# Designing a nanobody against a KEOPS complex subunit

The target is a KEOPS complex subunit from unclassified Candidatus Bathyarchaeota.

Target sequence: MRVETRISLVYGEEKEAEAILKSISPDNIDLPKGLMIRTFTEKRKLIAHITYDEDNILTLRSTIDDLLSCISVAEKTLASLRRKSGNTTN

Starting nanobody (numbered sequentially, not by an antibody scheme): EVQLVESGGGLVQPGGSLRLSCAASGGTSSTHIRGWFRQAPGKEREFVAAISWLFGKTAYADSVKGRFTISADNSKNTAYLQMNSLKPEDTAVYYCAKPKSYDDYDWGQGTLVTVSS

In silico complex, binder last:
Amino acid sequence: MRVETRISLVYGEEKEAEAILKSISPDNIDLPKGLMIRTFTEKRKLIAHITYDEDNILTLRSTIDDLLSCISVAEKTLASLRRKSGNTTN
Amino acid sequence: EVQLVESGGGLVQPGGSLRLSCAASGGTSSTHIRGWFRQAPGKEREFVAAISWLFGKTAYADSVKGRFTISADNSKNTAYLQMNSLKPEDTAVYYCAKPKSYDDYDWGQGTLVTVSS
């Protein structure tokens, strides 16, 4: 079975979308068999295309959840950096 | 239902080191990510570090970058946070987190880290 999925997140600025992309882009990923992920930006959008060409739909669901979780973490990391110069953490 | 158990907290002098562990058991969560957050008295819970096995990524809050290292042992379902060069500002309850989806987490009960002379 072949499944294709497109995830799109919109940010306030192009720089935000690009920063999130850099934080989540796979270096050398060991993806499950049949799974392909392509991430890129278009203006203020972060776009992920996921294709899965095997029989275990739970693998696809797990991958989507992991990707969304990584994006959430990247957003928290970016928020931490933006407060760096004016923040006291005591 | 996933259970997360933190360990390794304690009292340490400034400049010292601690290694926190987070063991996961039970449940059916399929995500391949572990995170650490912390909450100091009177402050909001803040992100510390995260590791993703699927994407081969680690992330750190700027305040701990270069001092803290997150790692994992998948065979033991355990994540570790090595904390070096500890400062009084690192004093907090440290929580292990296992993401289920976007901004939706299972949380441990926390382990107290106190950095004091």

The structures and binding outcomes described here all come from computation, and none has been measured.

## Polar contacts and the interface rim

What does p.Ser30Leu/p.Tyr102Val do to the starting design, our initial baseline? In the binder, Ser30 hydrogen-bonds to target Ser62, while Tyr102 lies against target Leu68, Ser72 and Glu75 and hydrogen-bonds to that glutamate.

Prediction: The mutant ranks lower and has no reliable docked pose. Both edits remove a hydroxyl, so lost hydrogen bonds are a plausible cause, but their effects cannot be separated.

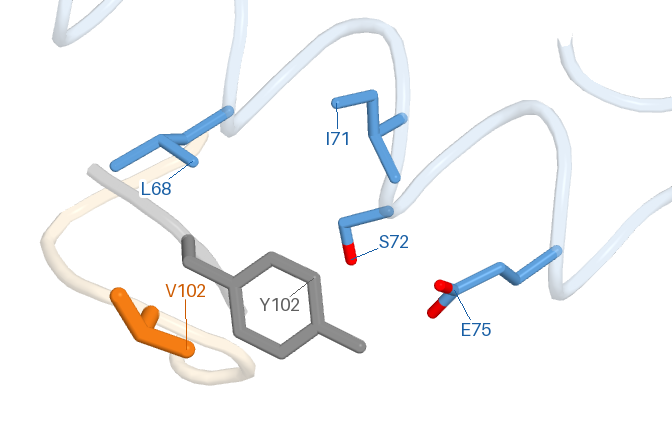
The p.Tyr102Val edit beside target Leu68, Ile71, Ser72 and Glu75, with the old side chain gray, the new one orange and target residues blue. Each close-up shows one of several predicted models, with close polar atoms joined by dashes; only those that persist from model to model count as bonds in the text.

How does p.Ser30Gly/p.Lys57Leu fare? It removes the CDR1 serine side chain facing target Ser62 and replaces a CDR2 lysine that touches target Ser25 and hydrogen-bonds to its backbone.

Prediction: Predicted affinity falls, and the binder's placement becomes uncertain. Neither glycine nor leucine offers a side-chain hydrogen bond, and either loss might be responsible.

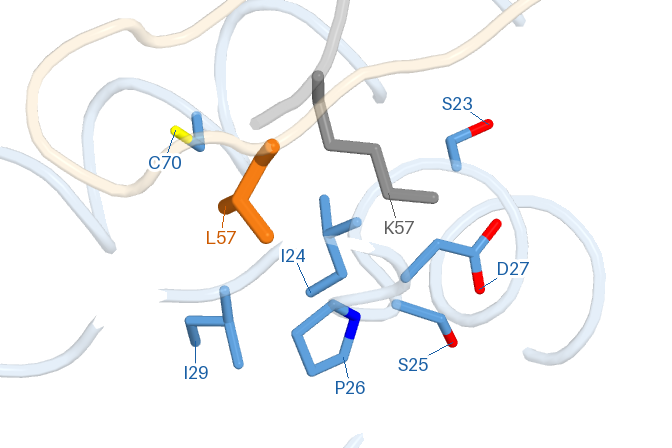
The p.Lys57Leu edit near target Ile24, Ser25, Pro26 and Asp27.

Does p.Ala59Thr make a difference? This CDR2 alanine only grazes target Val73 and Thr77.

Prediction: Predicted binding is essentially unchanged, and the baseline stays. The threonine brushes target Ser23 and Thr77, apparently too lightly to contribute much.

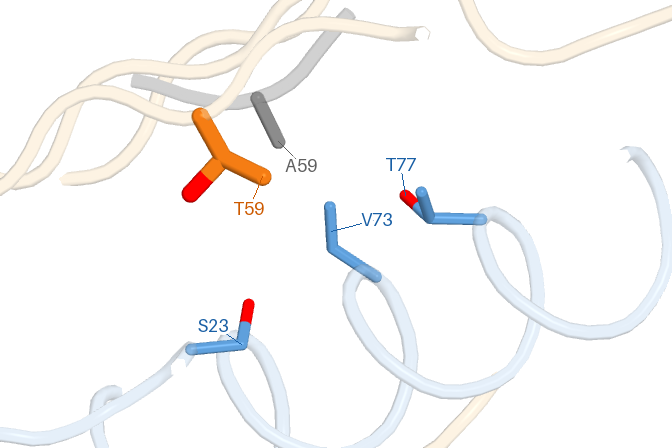
The p.Ala59Thr edit with target Ser23, Val73 and Thr77.

What follows from p.Tyr102Phe alone? It keeps the CDR3 ring that rests on target Leu68 and Ser72 but removes the hydroxyl available to target Glu75.

Prediction: This edit is predicted to weaken binding, and no dependable pose emerges. Since only the hydroxyl differs, its hydrogen bond to the glutamate probably helps hold CDR3 in place.

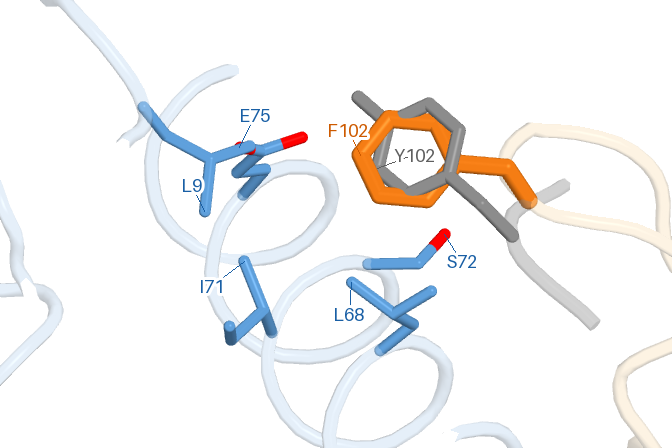
The p.Tyr102Phe edit among target Leu68, Ile71, Ser72 and Glu75.

## The face of the target helix

What happens with p.Pro99Tyr? This CDR3 proline sits against Ser69 on the target helix.

Prediction: Predicted affinity rises sharply, and the mutant becomes the baseline. Tyr99 keeps the contact with target Ser69 and also reaches Val73. Elsewhere, binder Ser101 gains a hydrogen bond to target Asp65, while binder Tyr105 leaves target Lys76. The larger ring probably covers hydrophobic surface that proline could not reach, and removing proline may also let the loop settle differently.

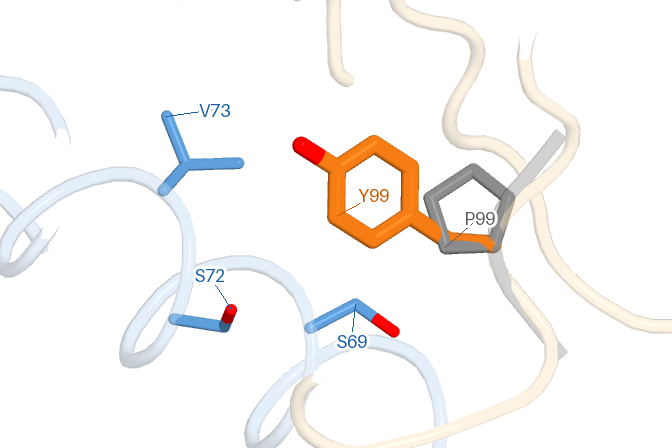
The p.Pro99Tyr edit facing target Ser69, Ser72 and Val73.

With Tyr99 in place, what is the effect of p.Ser30Gly/p.Ala59Val? Binder Ser30 now holds target Ser62 through a backbone hydrogen bond, and Ala59 skims target Val73 and Thr77.

Prediction: The modelled interface deteriorates badly, leaving no trustworthy pose. Glycine could still make a backbone bond, so the contacts offer no clear explanation. A looser CDR1 is one possibility, especially as the similarly sized threonine was tolerated at position 59.

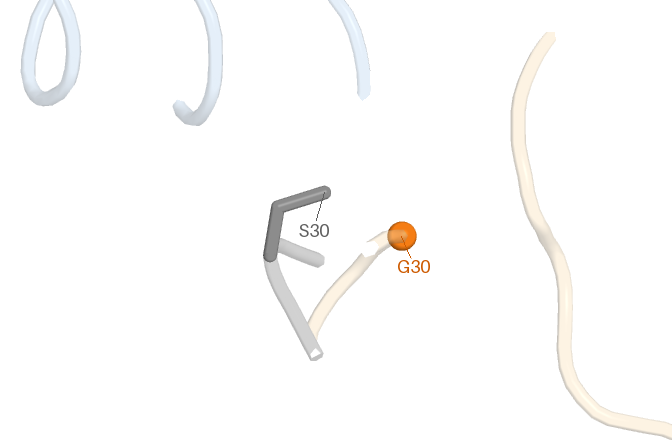
The p.Ser30Gly edit, with no target residue close enough to be drawn.

How does p.Tyr102Phe behave on this baseline? Binder Tyr102 still contacts target Leu68 and Ser72 and hydrogen-bonds to Glu75.

Prediction: It ranks far lower, again without a convincing pose. The same single edit has now lost ground in two backgrounds, which supports the inference that the hydroxyl matters.

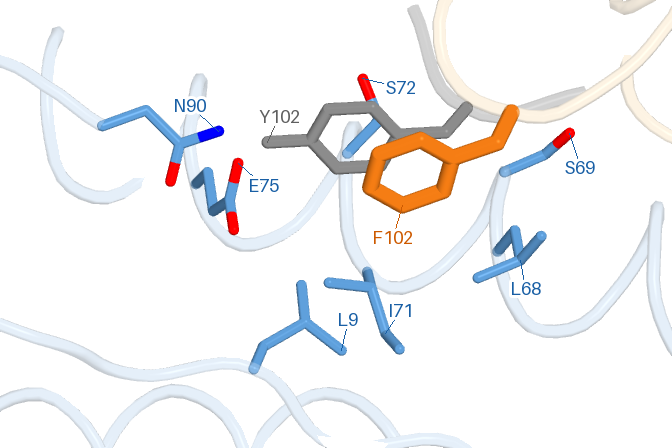
The p.Tyr102Phe edit, laid onto the baseline's pose, near target Leu68, Ser72 and Glu75.

What about p.Phe55Val/p.Tyr102Leu? In CDR2, Phe55 nestles among target Ile29, Ile37, Asp66, Leu67 and Cys70, while in CDR3, Tyr102 spans target Leu68, Ser72 and Glu75.

Prediction: Predicted binding is greatly reduced, and the complex cannot be modelled with confidence. Valine would probably underfill the largely hydrophobic patch, and leucine cannot hydrogen-bond to target Glu75. Either could account for the drop.

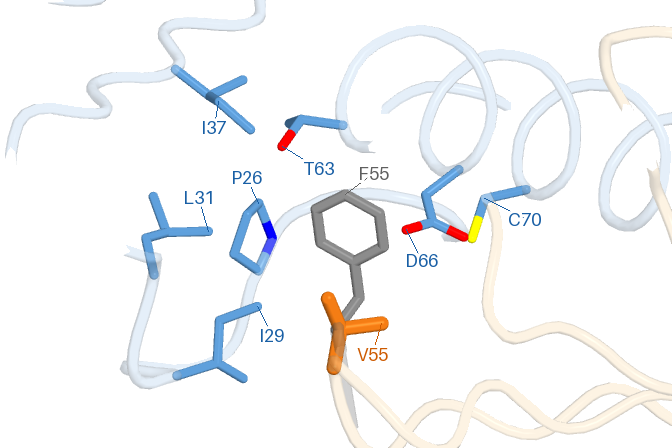
The p.Phe55Val edit, laid onto the baseline's pose, among target Pro26, Ile29, Ile37, Asp66 and Cys70.

How does CDR1 respond to p.His32Pro/p.Ile33Val? Binder His32 hydrogen-bonds to target Asp66 through both backbone and side chain, and Ile33 touches target Asp66, Ser69 and Cys70.

Prediction: Predicted affinity falls steeply, with no clear docking arrangement. Proline has neither a backbone NH nor a polar side chain to offer the aspartate, making it the likelier culprit, though valine is not tested alone.

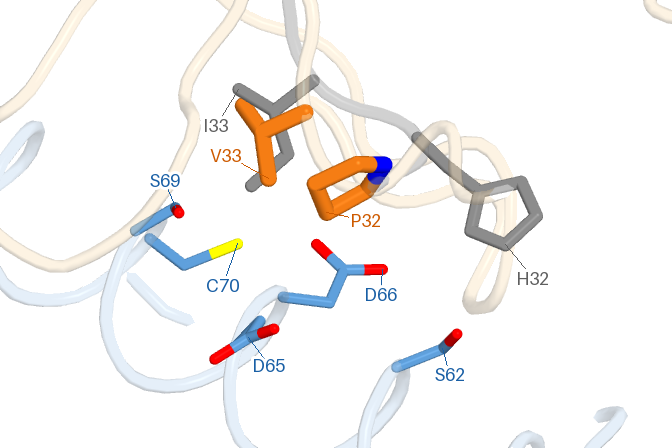
The p.His32Pro/p.Ile33Val edits beside target Asp65, Asp66, Ser69 and Cys70.

What comes of p.Ile33Thr/p.Tyr99Phe? Both original residues meet target Ser69, with binder Ile33 also touching target Asp66 and Cys70, and binder Tyr99 touching target Val73.

Prediction: The pair is predicted to weaken binding severely, and the pose is unresolved. Tyr99 shows no hydrogen bond to the target, so its contacts do not explain why phenylalanine would be costly. This mutant alone cannot tell us which edit is responsible.

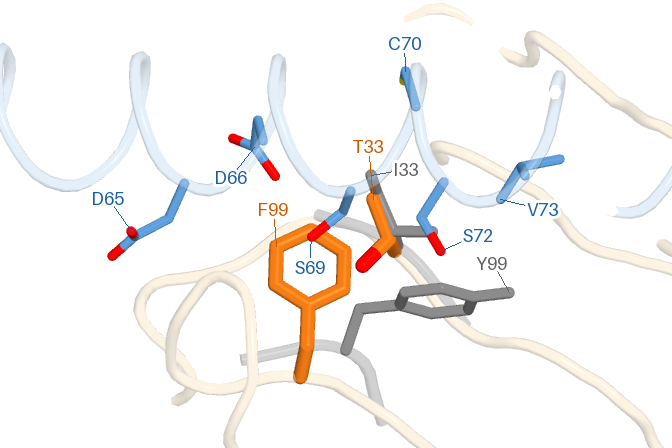
The p.Ile33Thr/p.Tyr99Phe edits, laid onto the baseline's pose, near target Asp66, Ser69, Cys70 and Val73.

## CDR2 and the target loop around Ser25

What does p.Lys57Tyr/p.Asp103Gln bring? In this baseline, binder Lys57 hydrogen-bonds to the backbone of target Ser25 and forms a salt bridge with Asp27. In CDR3, Asp103 forms another with target Lys76.

Prediction: The mutant ranks much lower. Tyr57 shifts onto target Ser23, Cys70 and Val73, Gln103 only skirts target Ser72 and Glu75, and binder Asp62 loses a backbone hydrogen bond to target Ser80. The new packing apparently cannot compensate for the lost charge pairs.

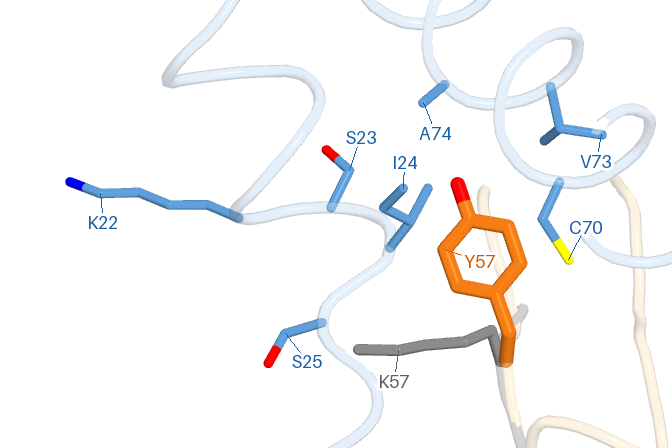
The p.Lys57Tyr edit with target Ser23, Ser25, Cys70 and Val73.

What is the result of p.Lys57His by itself? It replaces the lysine that engages target Ser25 and Asp27 with a shorter, polar ring.

Prediction: Predicted binding is reduced. His57 touches target Ile24 and Ser25 and hydrogen-bonds to their backbones, but the salt bridge to Asp27 is gone. Histidine is usually uncharged, so lysine's charge and reach seem to be worth more here than backbone bonds alone.

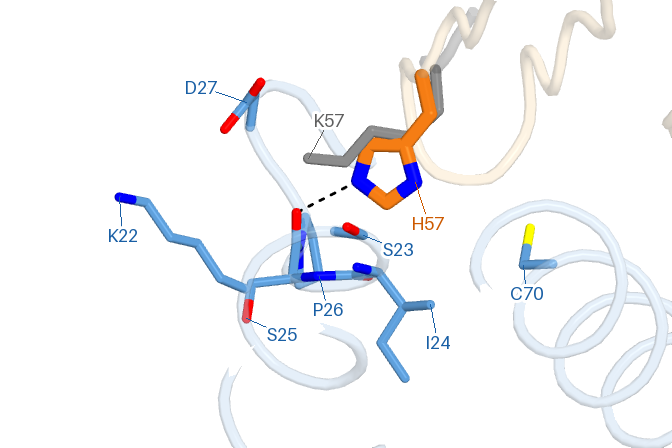
The p.Lys57His edit alongside target Ile24, Ser25, Pro26 and Asp27.

Where does p.Phe55Tyr/p.Ser101Arg lead? Binder Phe55 occupies the patch around target Ile37, Leu67 and Cys70. Binder Ser101 hydrogen-bonds to target Asp65 and, through its backbone, to Ser69.

Prediction: The modelled interface deteriorates markedly, and no credible pose is found. Tyrosine may bury a hydroxyl in nonpolar surroundings, or arginine may be too bulky beside the helix despite the nearby acid.

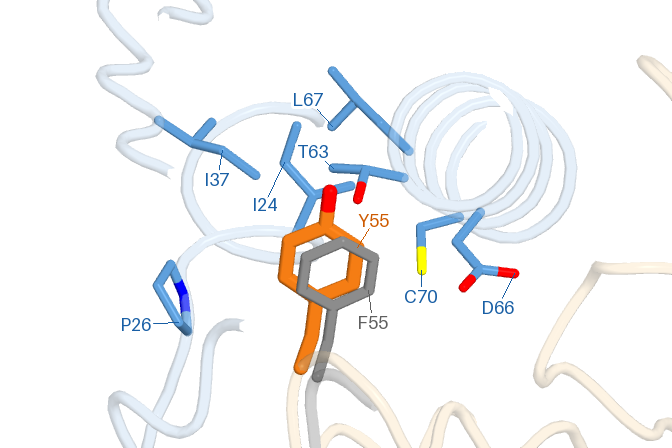
The p.Phe55Tyr edit among target Pro26, Ile37, Asp66, Leu67 and Cys70.

## The loops around target Asp66

How does p.Ile33Thr/p.Leu54Phe compare with the baseline? Binder Ile33 leans on target Asp66, Ser69 and Cys70, while Leu54 in CDR2 touches only target Asp66.

Prediction: Predicted binding is improved, and both edits enter the baseline. Thr33 hydrogen-bonds to target Ser69, and Phe54 spreads over target Ile29, Leu31, Thr63 and Asp66. Binder Tyr102 gains contact with target Ile71 and a backbone hydrogen bond to Ser72, although binder Phe55 loses target Ile37 and binder Ser101 loses its backbone bond to target Ser69.

Either the new polar pairing or the broader hydrophobic cover could explain the gain. Threonine is evidently tolerable at position 33, which casts suspicion on p.Tyr99Phe in their earlier pairing.

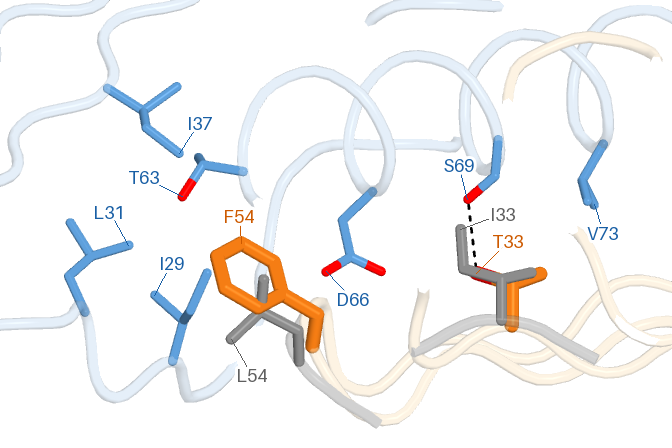
The p.Ile33Thr/p.Leu54Phe edits with target Ile29, Leu31, Thr63, Asp66 and Ser69.

What happens under p.Thr31Lys/p.Lys57Asn? Binder Thr31 rests against target Asp65 and Asp66. Binder Lys57 touches target Pro26, bonds to the Ser25 backbone and pairs with Asp27.

Prediction: Predicted affinity falls a long way, and the binder has no well-defined position. Like the other replacements at position 57, asparagine gives up a dependable positive charge. Lysine at position 31 might suit the nearby acids yet crowd them; its own effect is unknown.

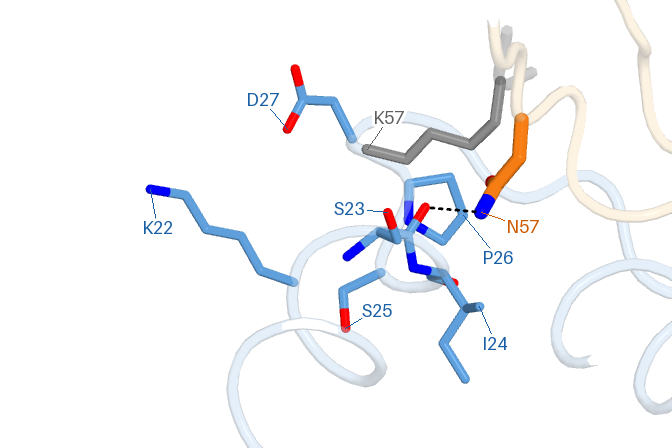
The p.Lys57Asn edit near target Ile24, Ser25, Pro26 and Asp27.

What should we expect of p.Phe55His/p.Ser101Pro? Binder Phe55 now contacts target Pro26, Asp66, Leu67 and Cys70, and binder Ser101 hydrogen-bonds to target Asp65.

Prediction: The mutant ranks far below the baseline, with its docking left uncertain. Histidine is probably too polar for the patch, and proline could distort CDR3. Every replacement of Phe55 has fared poorly, though always alongside another edit.

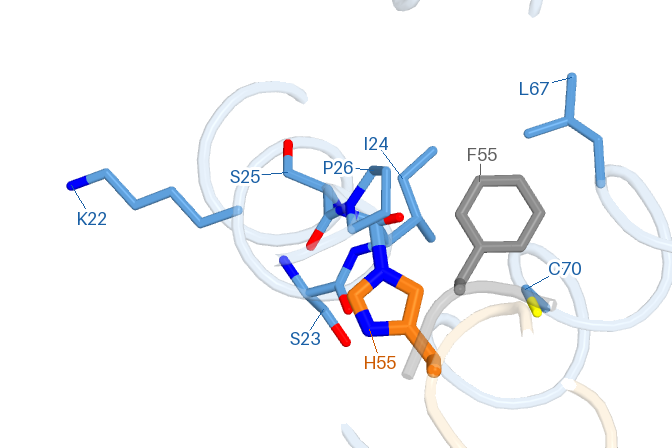
The p.Phe55His edit near target Ser25, Pro26, Leu67 and Cys70.

How does p.Ser52Asn/p.Ser101Gly turn out? In CDR2, Ser52 makes only glancing contact with target Cys70, while Ser101 in CDR3 has its hydrogen bond to target Asp65.

Prediction: The modelled interface improves, making this mutant the baseline. Asn52 hydrogen-bonds to target Asp66 and settles against Cys70, whereas Gly101 only brushes target Asp65, Leu68 and Ser69. Binder Phe55 regains target Ile37, and binder Phe54 loses target Thr63.

Asparagine's longer reach may supply the gain, or glycine may ease the loop's fit. Either way, the serine's bond to target Asp65 appears dispensable here, so the trouble with arginine and proline, if they contributed, more likely lies in shape.

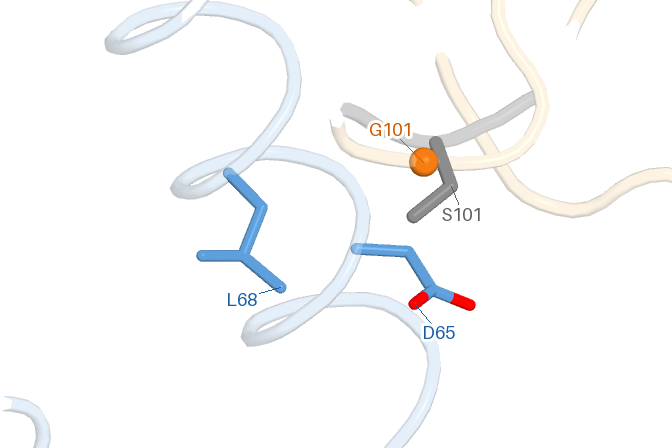
The p.Ser101Gly edit beside target Asp65 and Leu68.

Does p.Thr58Ile matter? This CDR2 threonine has no consistent contact with the target.

Prediction: The mutant ranks about level with the baseline and is not carried forward. Isoleucine also stays clear of the target, which probably explains the lack of effect, although binder Phe55 loses its contact with target Cys70.

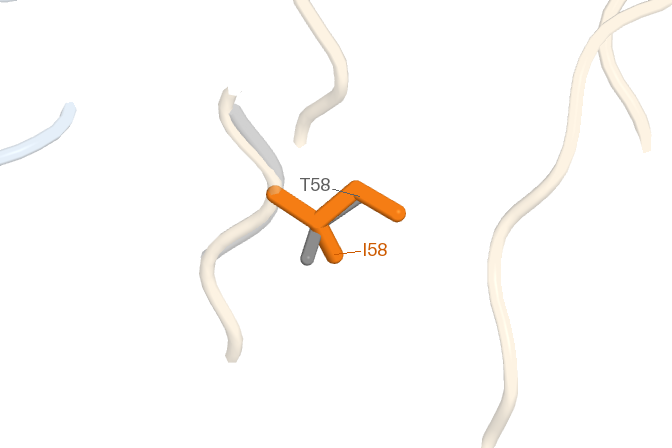
The p.Thr58Ile edit, with no target residue near enough to be drawn.

## The whole interface

The best design carries p.Ile33Thr/p.Ser52Asn/p.Leu54Phe/p.Pro99Tyr/p.Ser101Gly. It ranks far above the starting nanobody in predicted binding, and its interface is modelled with confidence.

Final sequence: EVQLVESGGGLVQPGGSLRLSCAASGGTSSTHTRGWFRQAPGKEREFVAAINWFFGKTAYADSVKGRFTISADNSKNTAYLQMNSLKPEDTAVYYCAKYKGYDDYDWGQGTLVTVSS

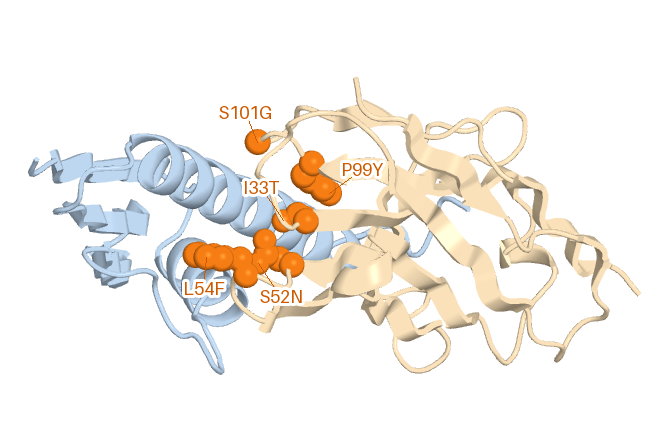
The final complex, with the target pale blue, the binder pale orange and side chains that differ from the start shown as orange spheres.

The predictions favor aromatic side chains along the target helix and the hydrophobic patch beside it. The clearest cases are binder Tyr99, covering target Ser69 and Val73, and binder Tyr102, whose hydroxyl appears to be needed at target Glu75. With less direct evidence, they favor Phe55 against target Ile29, Ile37 and Leu67, and Phe54 against target Pro32 and Asp66.

Around these rings, the models prefer well-matched polar partners. Binder His32 and Asn52 hydrogen-bond to target Asp66, Thr33 to target Ser69, and the Ser30 backbone to target Ser62. Binder Lys57 supplies a positive charge for target Asp27, and binder Asp103 a negative one for target Lys76. In the framework, Phe37 and Phe47 lie against target Lys76, and Glu46 pairs with target Arg83.

The predictions argue most directly against removing the Tyr102 hydroxyl or replacing Lys57. Paired edits also caution against a smaller or more polar residue at binder position 55, replacing Ser30, proline at 32, and arginine or proline at 101. The single edits at positions 58 and 59 offer no predicted gain, so the positions to favor are those that can reach the target's hydrophobic surface or meet one of its polar groups.